# Side-chain choices in a helical minibinder for ZapA

The starting design is an 86-residue minibinder whose two helices lie against the cell division protein ZapA from Pseudomonadota. Both helices meet two regions of the target, one in the middle of its sequence and one along its C-terminal helix.

Target sequence: MAQVTVRINGFSYTVGCQDGEETHLLAMAGEVERRIDSIKAVAGPSGEARMLVMAALLLADDLHETRTSLDQPREPAPPRPPAAEAAAQGRQERRLARLAKRAEEIADGLEGHA

Starting binder sequence: NKELRRLKKELRRIKREYKKMLKKLARQARALLRFIKEHPGEAAQLEGPIDNRIDALEAAINRTIKHARIIIRFMEGDIAAAEAAS

Backbone model:
């Protein structure tokens, strides 16, 4: 039985672990701290409990995305004929235009909230 | 009343920061789009790397949108609680 002290958002927590798990727990605390940092970049500092809840929600969302990606089957790409290069560029252009428009529309919607 | 004003000011700041993040990602998407249109020969030779970049931009945009919704809804809950208590 071992213990490691992790620091998250400036607070210290002692966590029990098995011998040899200390480095992994420190790495996991680093993942939490990365989310704390991203929250501080947009919201500034907040209380211990509130920061932890927000970080946990961001981590839960990241986990959900990862599980969704792992559960989707991957299909190999079929060979493409030479004429498909022009179609591929058209597809790339349409994807980028949609992505940019979507991001712009959502960004503009945020500012319209008074 | 001071607490409520601070929470509302903080929410506006959070929205501005997410707006800046989304606008930056949109500019990156439009810059890549411009490159493909202006340099079709080079873009054809870089089809794989460009697809990878588009995938990364899409992931970053989706993730930013989801994170913004989570944080904004959390802050809106705080504001609602503060309004009910006043």
């Amino acid at each position: 039985m071992a213990q490691v002290t992790v620091r998250i958002n400036g607070f210290s927590y002692t966590v029990g672990c098995q011998d040899g798990e200390e480095t992994h727990l420190l790495a996991m605390a680093g993942e939490v701290e990365r989310r704390i940092d991203s929250i501080k970049a947009v919201a500034g500092p907040s209380g211990e409990a509130r920061m932890l809840v927000m970080a946990a929600l961001l981590l839960a969302d990241d986990l959900h995305e990862t599980r969704t990606s792992l559960d989707q089957p991957r299909e190999p790409a079929p060979p493409r004929p030479p004429a498909a290069e022009a179609a591929a560029q058209g597809r790339q252009e349409r994807r980028l235009a949609r992505l940019a428009k979507r991001a712009e529309e959502i960004a503009d919607g945020l500012e319209g909230h008074a | 009343n001071k607490e409520l004003r601070r929470l509302k000011k903080e929410l506006r700041r959070i929205k501005r920061e997410y707006k800046k993040m989304l606008k930056k990602l949109a500019r990156q998407a439009r810059a890549l789009l411009r490159f493909i249109k202006e340099h079709p020969g080079e873009a054809a030779q870089l089809e794989g790397p460009i697809d990878n970049r588009i995938d990364a931009l899409e992931a970053a945009i989706n993730r930013t949108i989801k994170h913004a919704r989570i944080i904004i809804r959390f802050m809106e809950g705080d504001i609602a609680a503060a309004e009910a208590a006043s």

The middle region runs roughly from ZapA Val42 to Glu65, and the C-terminal contacts mainly from Gln89 to Glu111. Each trial makes substitutions in the running best, the highest-ranked binder so far, and is compared with it. All structures and binding effects here are computed, and only experiments could confirm them.

## Around ZapA Arg50, Asp61 and Glu65

Trial 1 makes Asp78Glu in the binder's second helix, where aspartate forms a salt bridge with ZapA Arg50. Predicted affinity increases, and Glu78 is carried forward. The bridge persists, while binder Glu3 also pairs with Arg50 and binder Glu10 gains contacts with ZapA Ala43 and Gly44. The extra methylene may let the charges pair while the first helix settles closer.

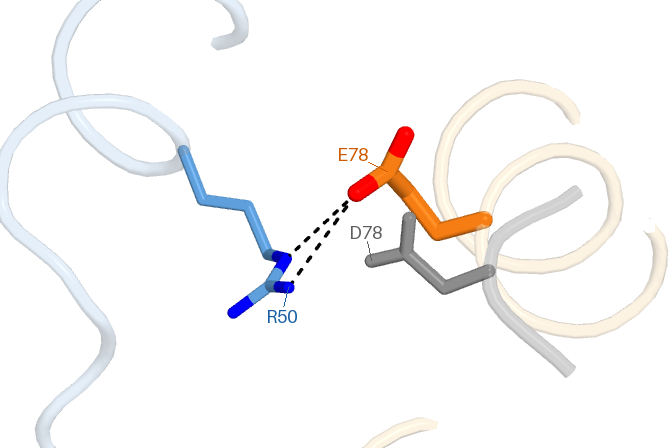
Asp78Glu beside ZapA Arg50, with the old side chain in gray, the new one in orange and the target in blue. Each close-up shows one of several predicted models, with close polar atoms joined by dashes; a bond that most other predictions lack is treated as absent in the text.

Trial 2 makes Lys66Arg, replacing a lysine that bridges to ZapA Asp61 and Glu65. The substitution is predicted to stabilize the complex and joins the running best. Arginine keeps both salt bridges and lies against both side chains, and binder His67 gains a hydrogen bond to ZapA Asp61. The broad guanidinium group probably spans this acidic pair better than a single amino group does.

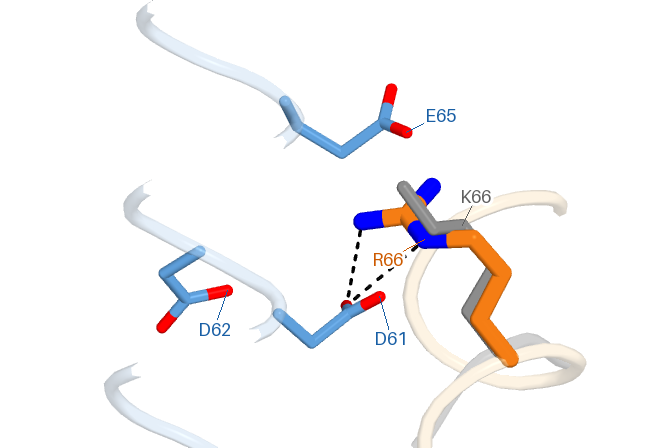
Lys66Arg with ZapA Asp61, Asp62 and Glu65.

## The middle hydrophobic patch and outlying contacts

Trial 3 combines Tyr18Phe, Lys19Ile and Phe74Trp. Tyrosine touches ZapA Val42, lysine pairs with ZapA Glu111, and phenylalanine rests against ZapA Arg50, Val53, Met54 and Leu57. The variant ranks far lower. Ile19 cannot form the salt bridge, Trp74 loses the Leu57 contact, and Phe18 still reaches Val42. Lost charge pairing and an oversized ring are both plausible causes, but the trial cannot separate them.

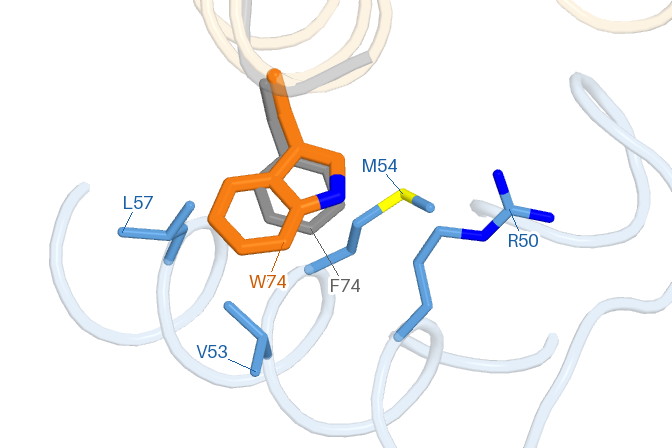
Phe74Trp with ZapA Arg50, Val53, Met54 and Leu57.

Trial 4 tests Pro40Leu at the start of the second helix, where the backbone hydrogen-bonds to ZapA Gln89. Predicted affinity is essentially unchanged, so proline stays. Leucine exchanges the hydrogen bond for packing against the same glutamine, apparently an even trade.

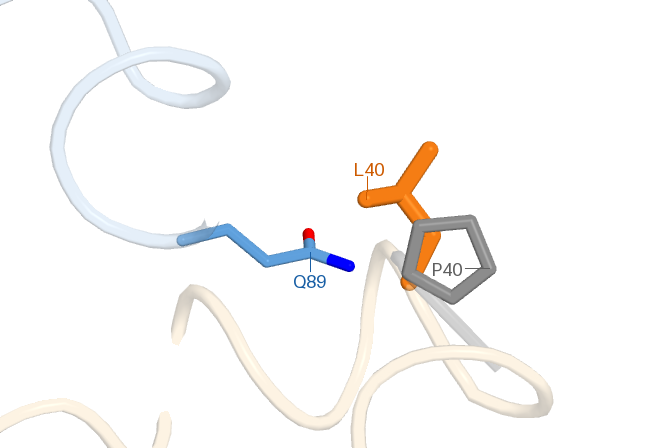
Pro40Leu beside ZapA Gln89.

Trial 5 brings together Arg66Lys, Arg69Lys and Ile70Val. Binder Arg66 holds the acidic pair, Arg69 grazes ZapA Ile106, and Ile70 contacts ZapA Leu57, Leu58 and Asp61. The predicted effect is negative. Lys66 bridges to ZapA Asp61 and Asp62 but leaves Glu65, Lys69 has no lasting contact, and Val70 keeps isoleucine's partners. This agrees with the preference for arginine in trial 2, although the other substitutions may contribute.

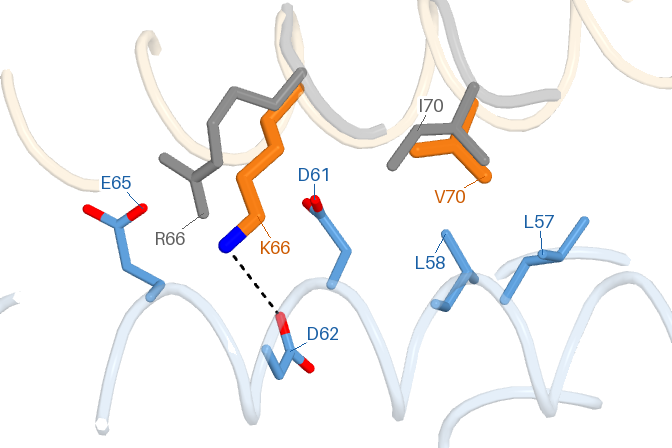
Arg66Lys and Ile70Val with ZapA Leu57, Leu58, Asp61, Asp62 and Glu65.

## Along the binder's first helix

Trial 6 makes Glu10Leu, Glu17Phe and Leu32Val. Binder Glu10 touches ZapA Ala43 and hydrogen-bonds to Ser46, while the other two residues meet ZapA Val42 and Leu96, respectively. Predicted affinity decreases. Val32 retains its partner, but neither Leu10 nor Phe17 holds a steady contact, and binder Tyr18 loses ZapA Val42. The added hydrophobic groups seem to find nothing to bury themselves against, though no single substitution can be blamed.

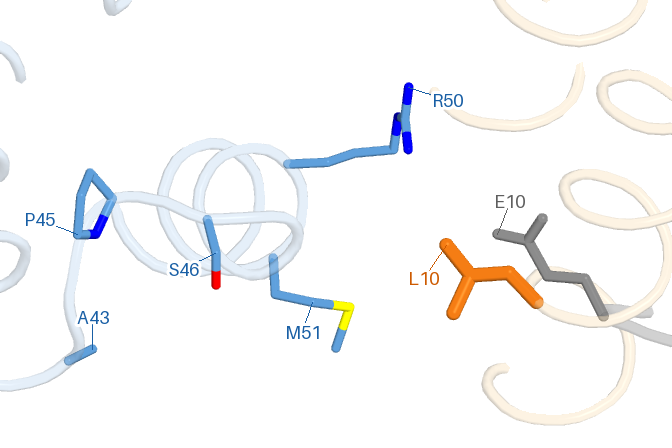
Glu10Leu with ZapA Ala43, Pro45, Ser46, Arg50 and Met51.

Trial 7 introduces Arg16Asn, where arginine lies against ZapA Glu111. The predicted effect is neutral, and the running best stands. Asparagine only brushes ZapA Gly112, suggesting that the original contact contributes little.

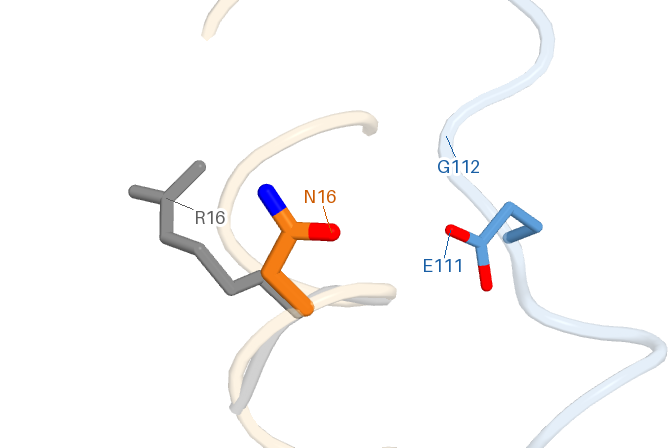
Arg16Asn near ZapA Glu111 and Gly112.

## Charged and polar contacts across both regions

Trial 8 shortens an acidic side chain with Glu58Asp. The glutamate pairs with ZapA Arg95 and touches Leu99. The variant ranks about level with the running best and is not retained. Aspartate keeps both interactions, so either length appears to serve here, in contrast to the preference at binder position 78.

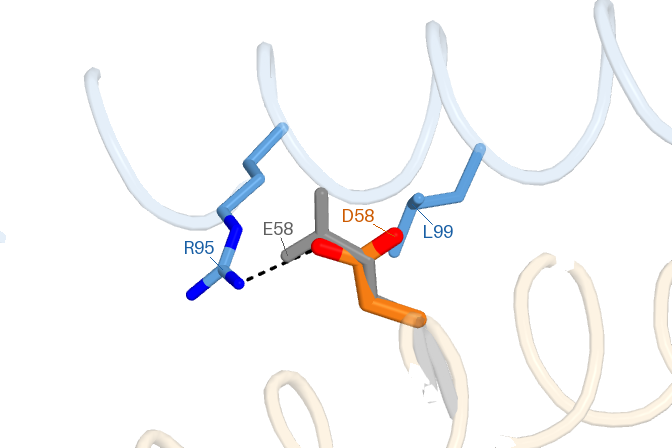
Glu58Asp with ZapA Arg95 and Leu99.

Trial 9 combines Lys23Val, Lys37His and Arg66Asn. Binder Lys23 pairs with ZapA Asp108 and touches Ala107, binder Lys37 meets ZapA Glu93, and Arg66 bridges the target's acidic pair. The set is predicted to destabilize the complex. All three new residues make only glancing contacts, and the salt bridges from positions 23 and 66 disappear. Loss of reach and positive charge opposite acidic surfaces is the likely shared cause.

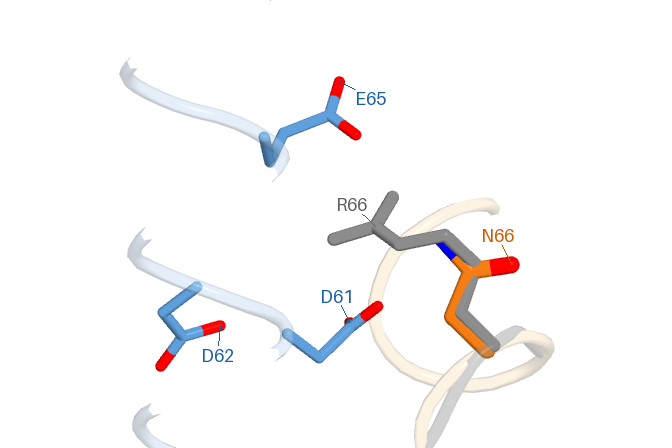
Arg66Asn with ZapA Asp61, Asp62 and Glu65.

Trial 10 tests Glu47Trp, Glu58Lys and Ile61Lys. The glutamates pair with ZapA Arg80 and Arg95, respectively, and the isoleucine touches ZapA Leu99 and Ala103. Predicted affinity stays about the same, and the set is left behind. Trp47 lies against ZapA Arg80 and Ala88, while Lys61 keeps isoleucine's partners and adds ZapA Arg102. Lys58 puts a like charge near Arg95, which now pairs with binder Asp51. The new packing and replacement bridge may offset the losses.

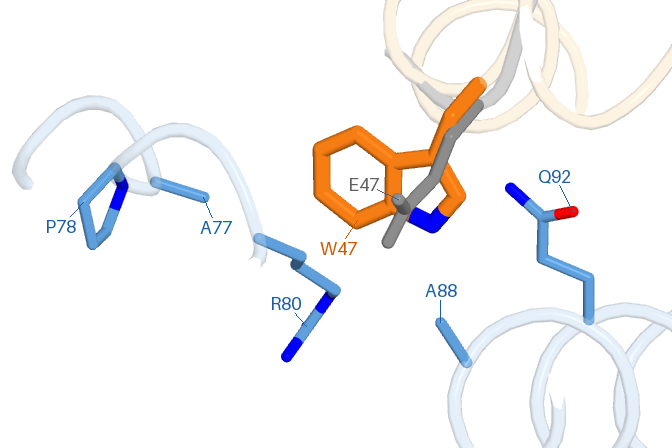
Glu47Trp among ZapA residues including Arg80, Ala88 and Gln92.

Trial 11 makes Arg13Trp alone. Arginine hydrogen-bonds to the backbone of ZapA Val42 and rests against Ala43. The variant ranks lower. Tryptophan loses both interactions and merely skims Val42, probably because a rigid ring cannot follow the backbone as a flexible polar chain can.

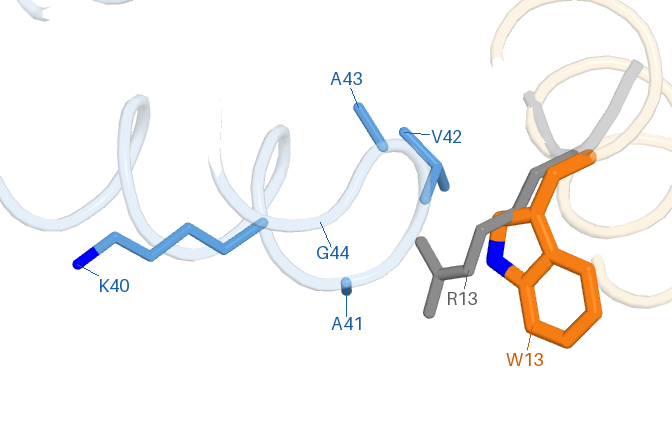
Arg13Trp beside ZapA Lys40 through Gly44.

## Packing near ZapA Met54 and the C-terminal helix

Trial 12 combines Ile61Thr, Ile71Leu and Met75Val. Binder Ile61 touches ZapA Leu99 and Ala103, binder Ile71 meets ZapA Met54 and Leu58, and the methionine lies against ZapA Arg50. The predicted effect is positive, and all three enter the running best. Thr61 keeps only Leu99, Leu71 keeps both partners, and Val75 makes slight contact with Arg50 and Met54. ZapA Arg50 now pairs with binder Glu10 in place of Glu3, despite having binder Arg6 nearby. A smaller residue at 75 may allow this rearrangement, or leucine may fit better at 71, but neither effect is isolated.

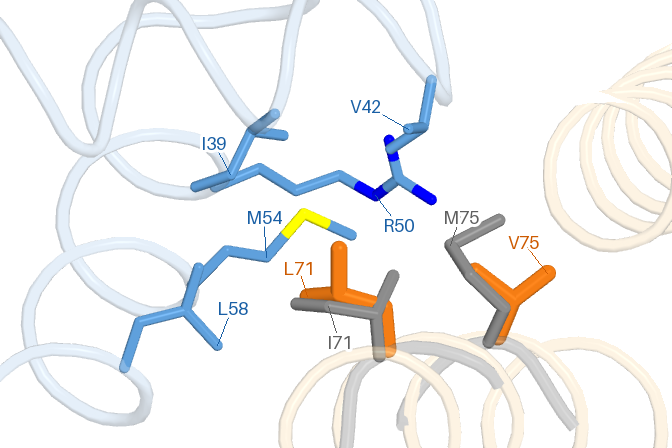
Ile71Leu and Met75Val with ZapA Ile39, Val42, Arg50, Met54 and Leu58.

Trial 13 makes Ile50Asp, replacing a side chain that rests on ZapA Gln92. The ranking hardly moves, and isoleucine remains. Aspartate has no persistent target contact, and nearby backbone hydrogen bonds to ZapA Gln89 rearrange. This end of the interface seems able to compensate.

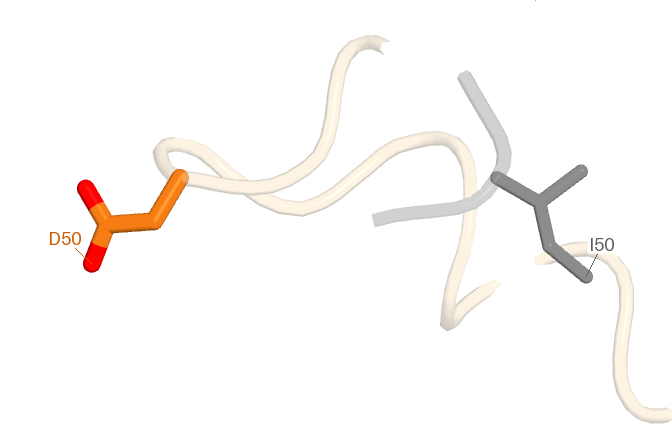
Ile50Asp, with the old binder laid onto the new pose and no target residue close enough to draw.

Trial 14 introduces Ala29Leu, Lys37Arg and Glu47Phe. Alanine touches ZapA Leu99 and Ala100, lysine meets ZapA Glu93, and glutamate pairs with ZapA Arg80. The predicted effect is neutral, so none is kept. Leu29 adds ZapA Leu96, Arg37 forms a salt bridge with Glu93, and Phe47 trades its bridge for packing against ZapA Ala88 and Gln92. Binder Ala26 and Thr61 lose contacts, so gains and losses may cancel.

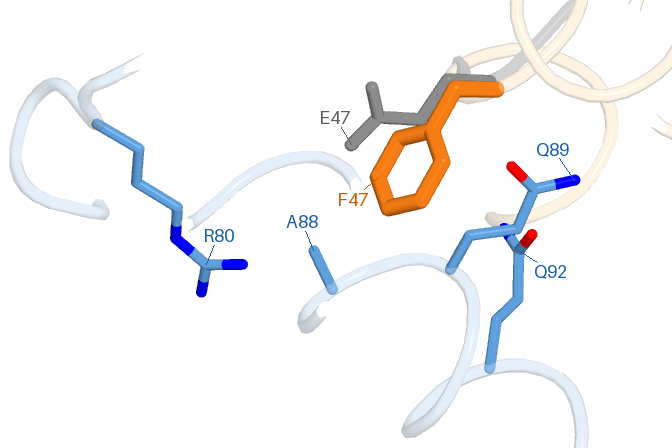
Glu47Phe with ZapA Arg80, Ala88, Gln89 and Gln92.

Trial 15 makes Val75Trp, where valine lightly touches ZapA Arg50 and Met54. Predicted affinity decreases. Tryptophan presses against both and reaches ZapA Ala43, while binder Glu10 loses its Ala43 contact and its bridge to Arg50. The ring appears to gain contacts by displacing more useful ones.

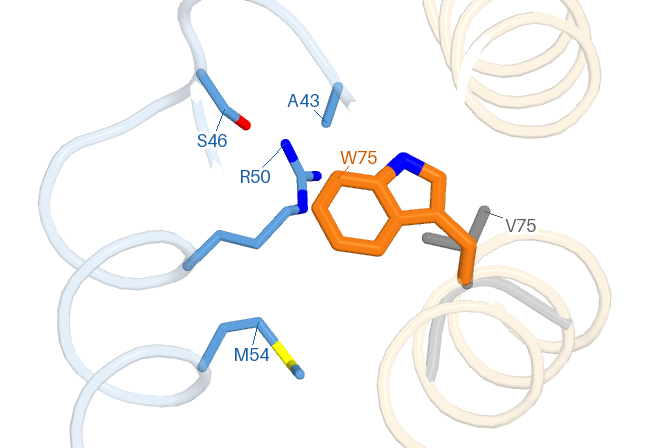
Val75Trp with ZapA Ala43, Ser46, Arg50 and Met54.

Trial 16 combines Leu33Ala, Ala44Gly and Ile54Thr. Leucine contacts ZapA Glu93, Leu96 and Ala97, alanine grazes ZapA Gln89, and isoleucine meets ZapA Gln92, Arg95 and Leu96. The variant ranks about the same and is not adopted. Ala33 loses Ala97 and some neighboring contacts lapse, but Gly44 and Thr54 keep the same partners. Enough packing apparently survives with the smaller residues.

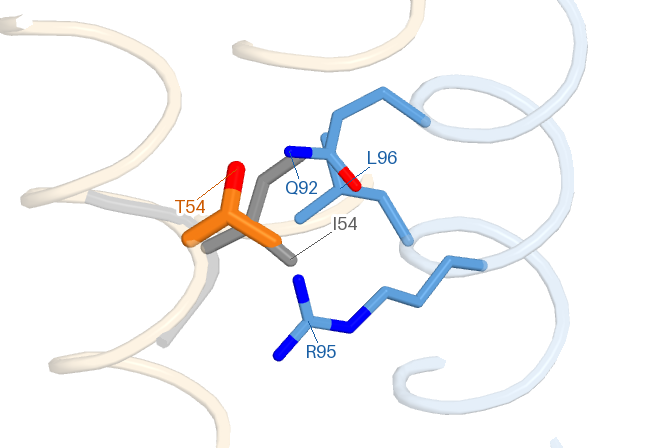
Ile54Thr with ZapA Gln92, Arg95 and Leu96.

## The whole interface

The best design overall comes from trial 12 and ranks far higher than the start, with a confidently predicted interface. It carries Ile61Thr, Lys66Arg, Ile71Leu, Met75Val and Asp78Glu.

Final binder sequence: NKELRRLKKELRRIKREYKKMLKKLARQARALLRFIKEHPGEAAQLEGPIDNRIDALEAATNRTIRHARILIRFVEGEIAAAEAAS

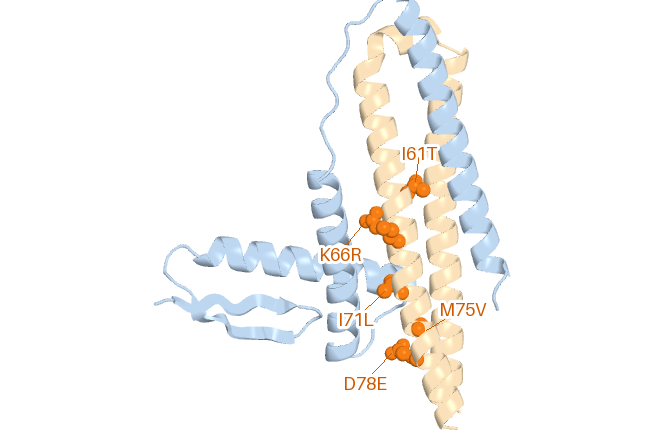
The final complex, with ZapA in pale blue, the binder in pale orange and side chains that differ from the start as orange spheres.

Against ZapA's middle region, the predictions favor a hydrophobic center flanked by long, complementary charges. Binder Ile70, Leu71 and Phe74 cover the target's Val53, Met54, Leu57 and Leu58. On either side, binder Arg66 spans ZapA Asp61 and Glu65, and binder Glu78 and Glu10 pair with ZapA Arg50. Single substitutions support arginine at 66 and glutamate at 78, and favor Arg13 and Val75 over tryptophan.

Along the C-terminal helix, the favored design keeps binder Lys19 and Lys23 opposite ZapA Glu111 and Asp108, although the evidence for them comes from combined substitutions. Binder positions 29, 33, 40, 47, 50, 54, 58 and 61 appear more tolerant. The predictions argue against tryptophan at 13 or 75 and, less certainly, against tryptophan at 74, hydrophobic replacements at 10 and 17, and removing positive charges that face the target's acidic side chains.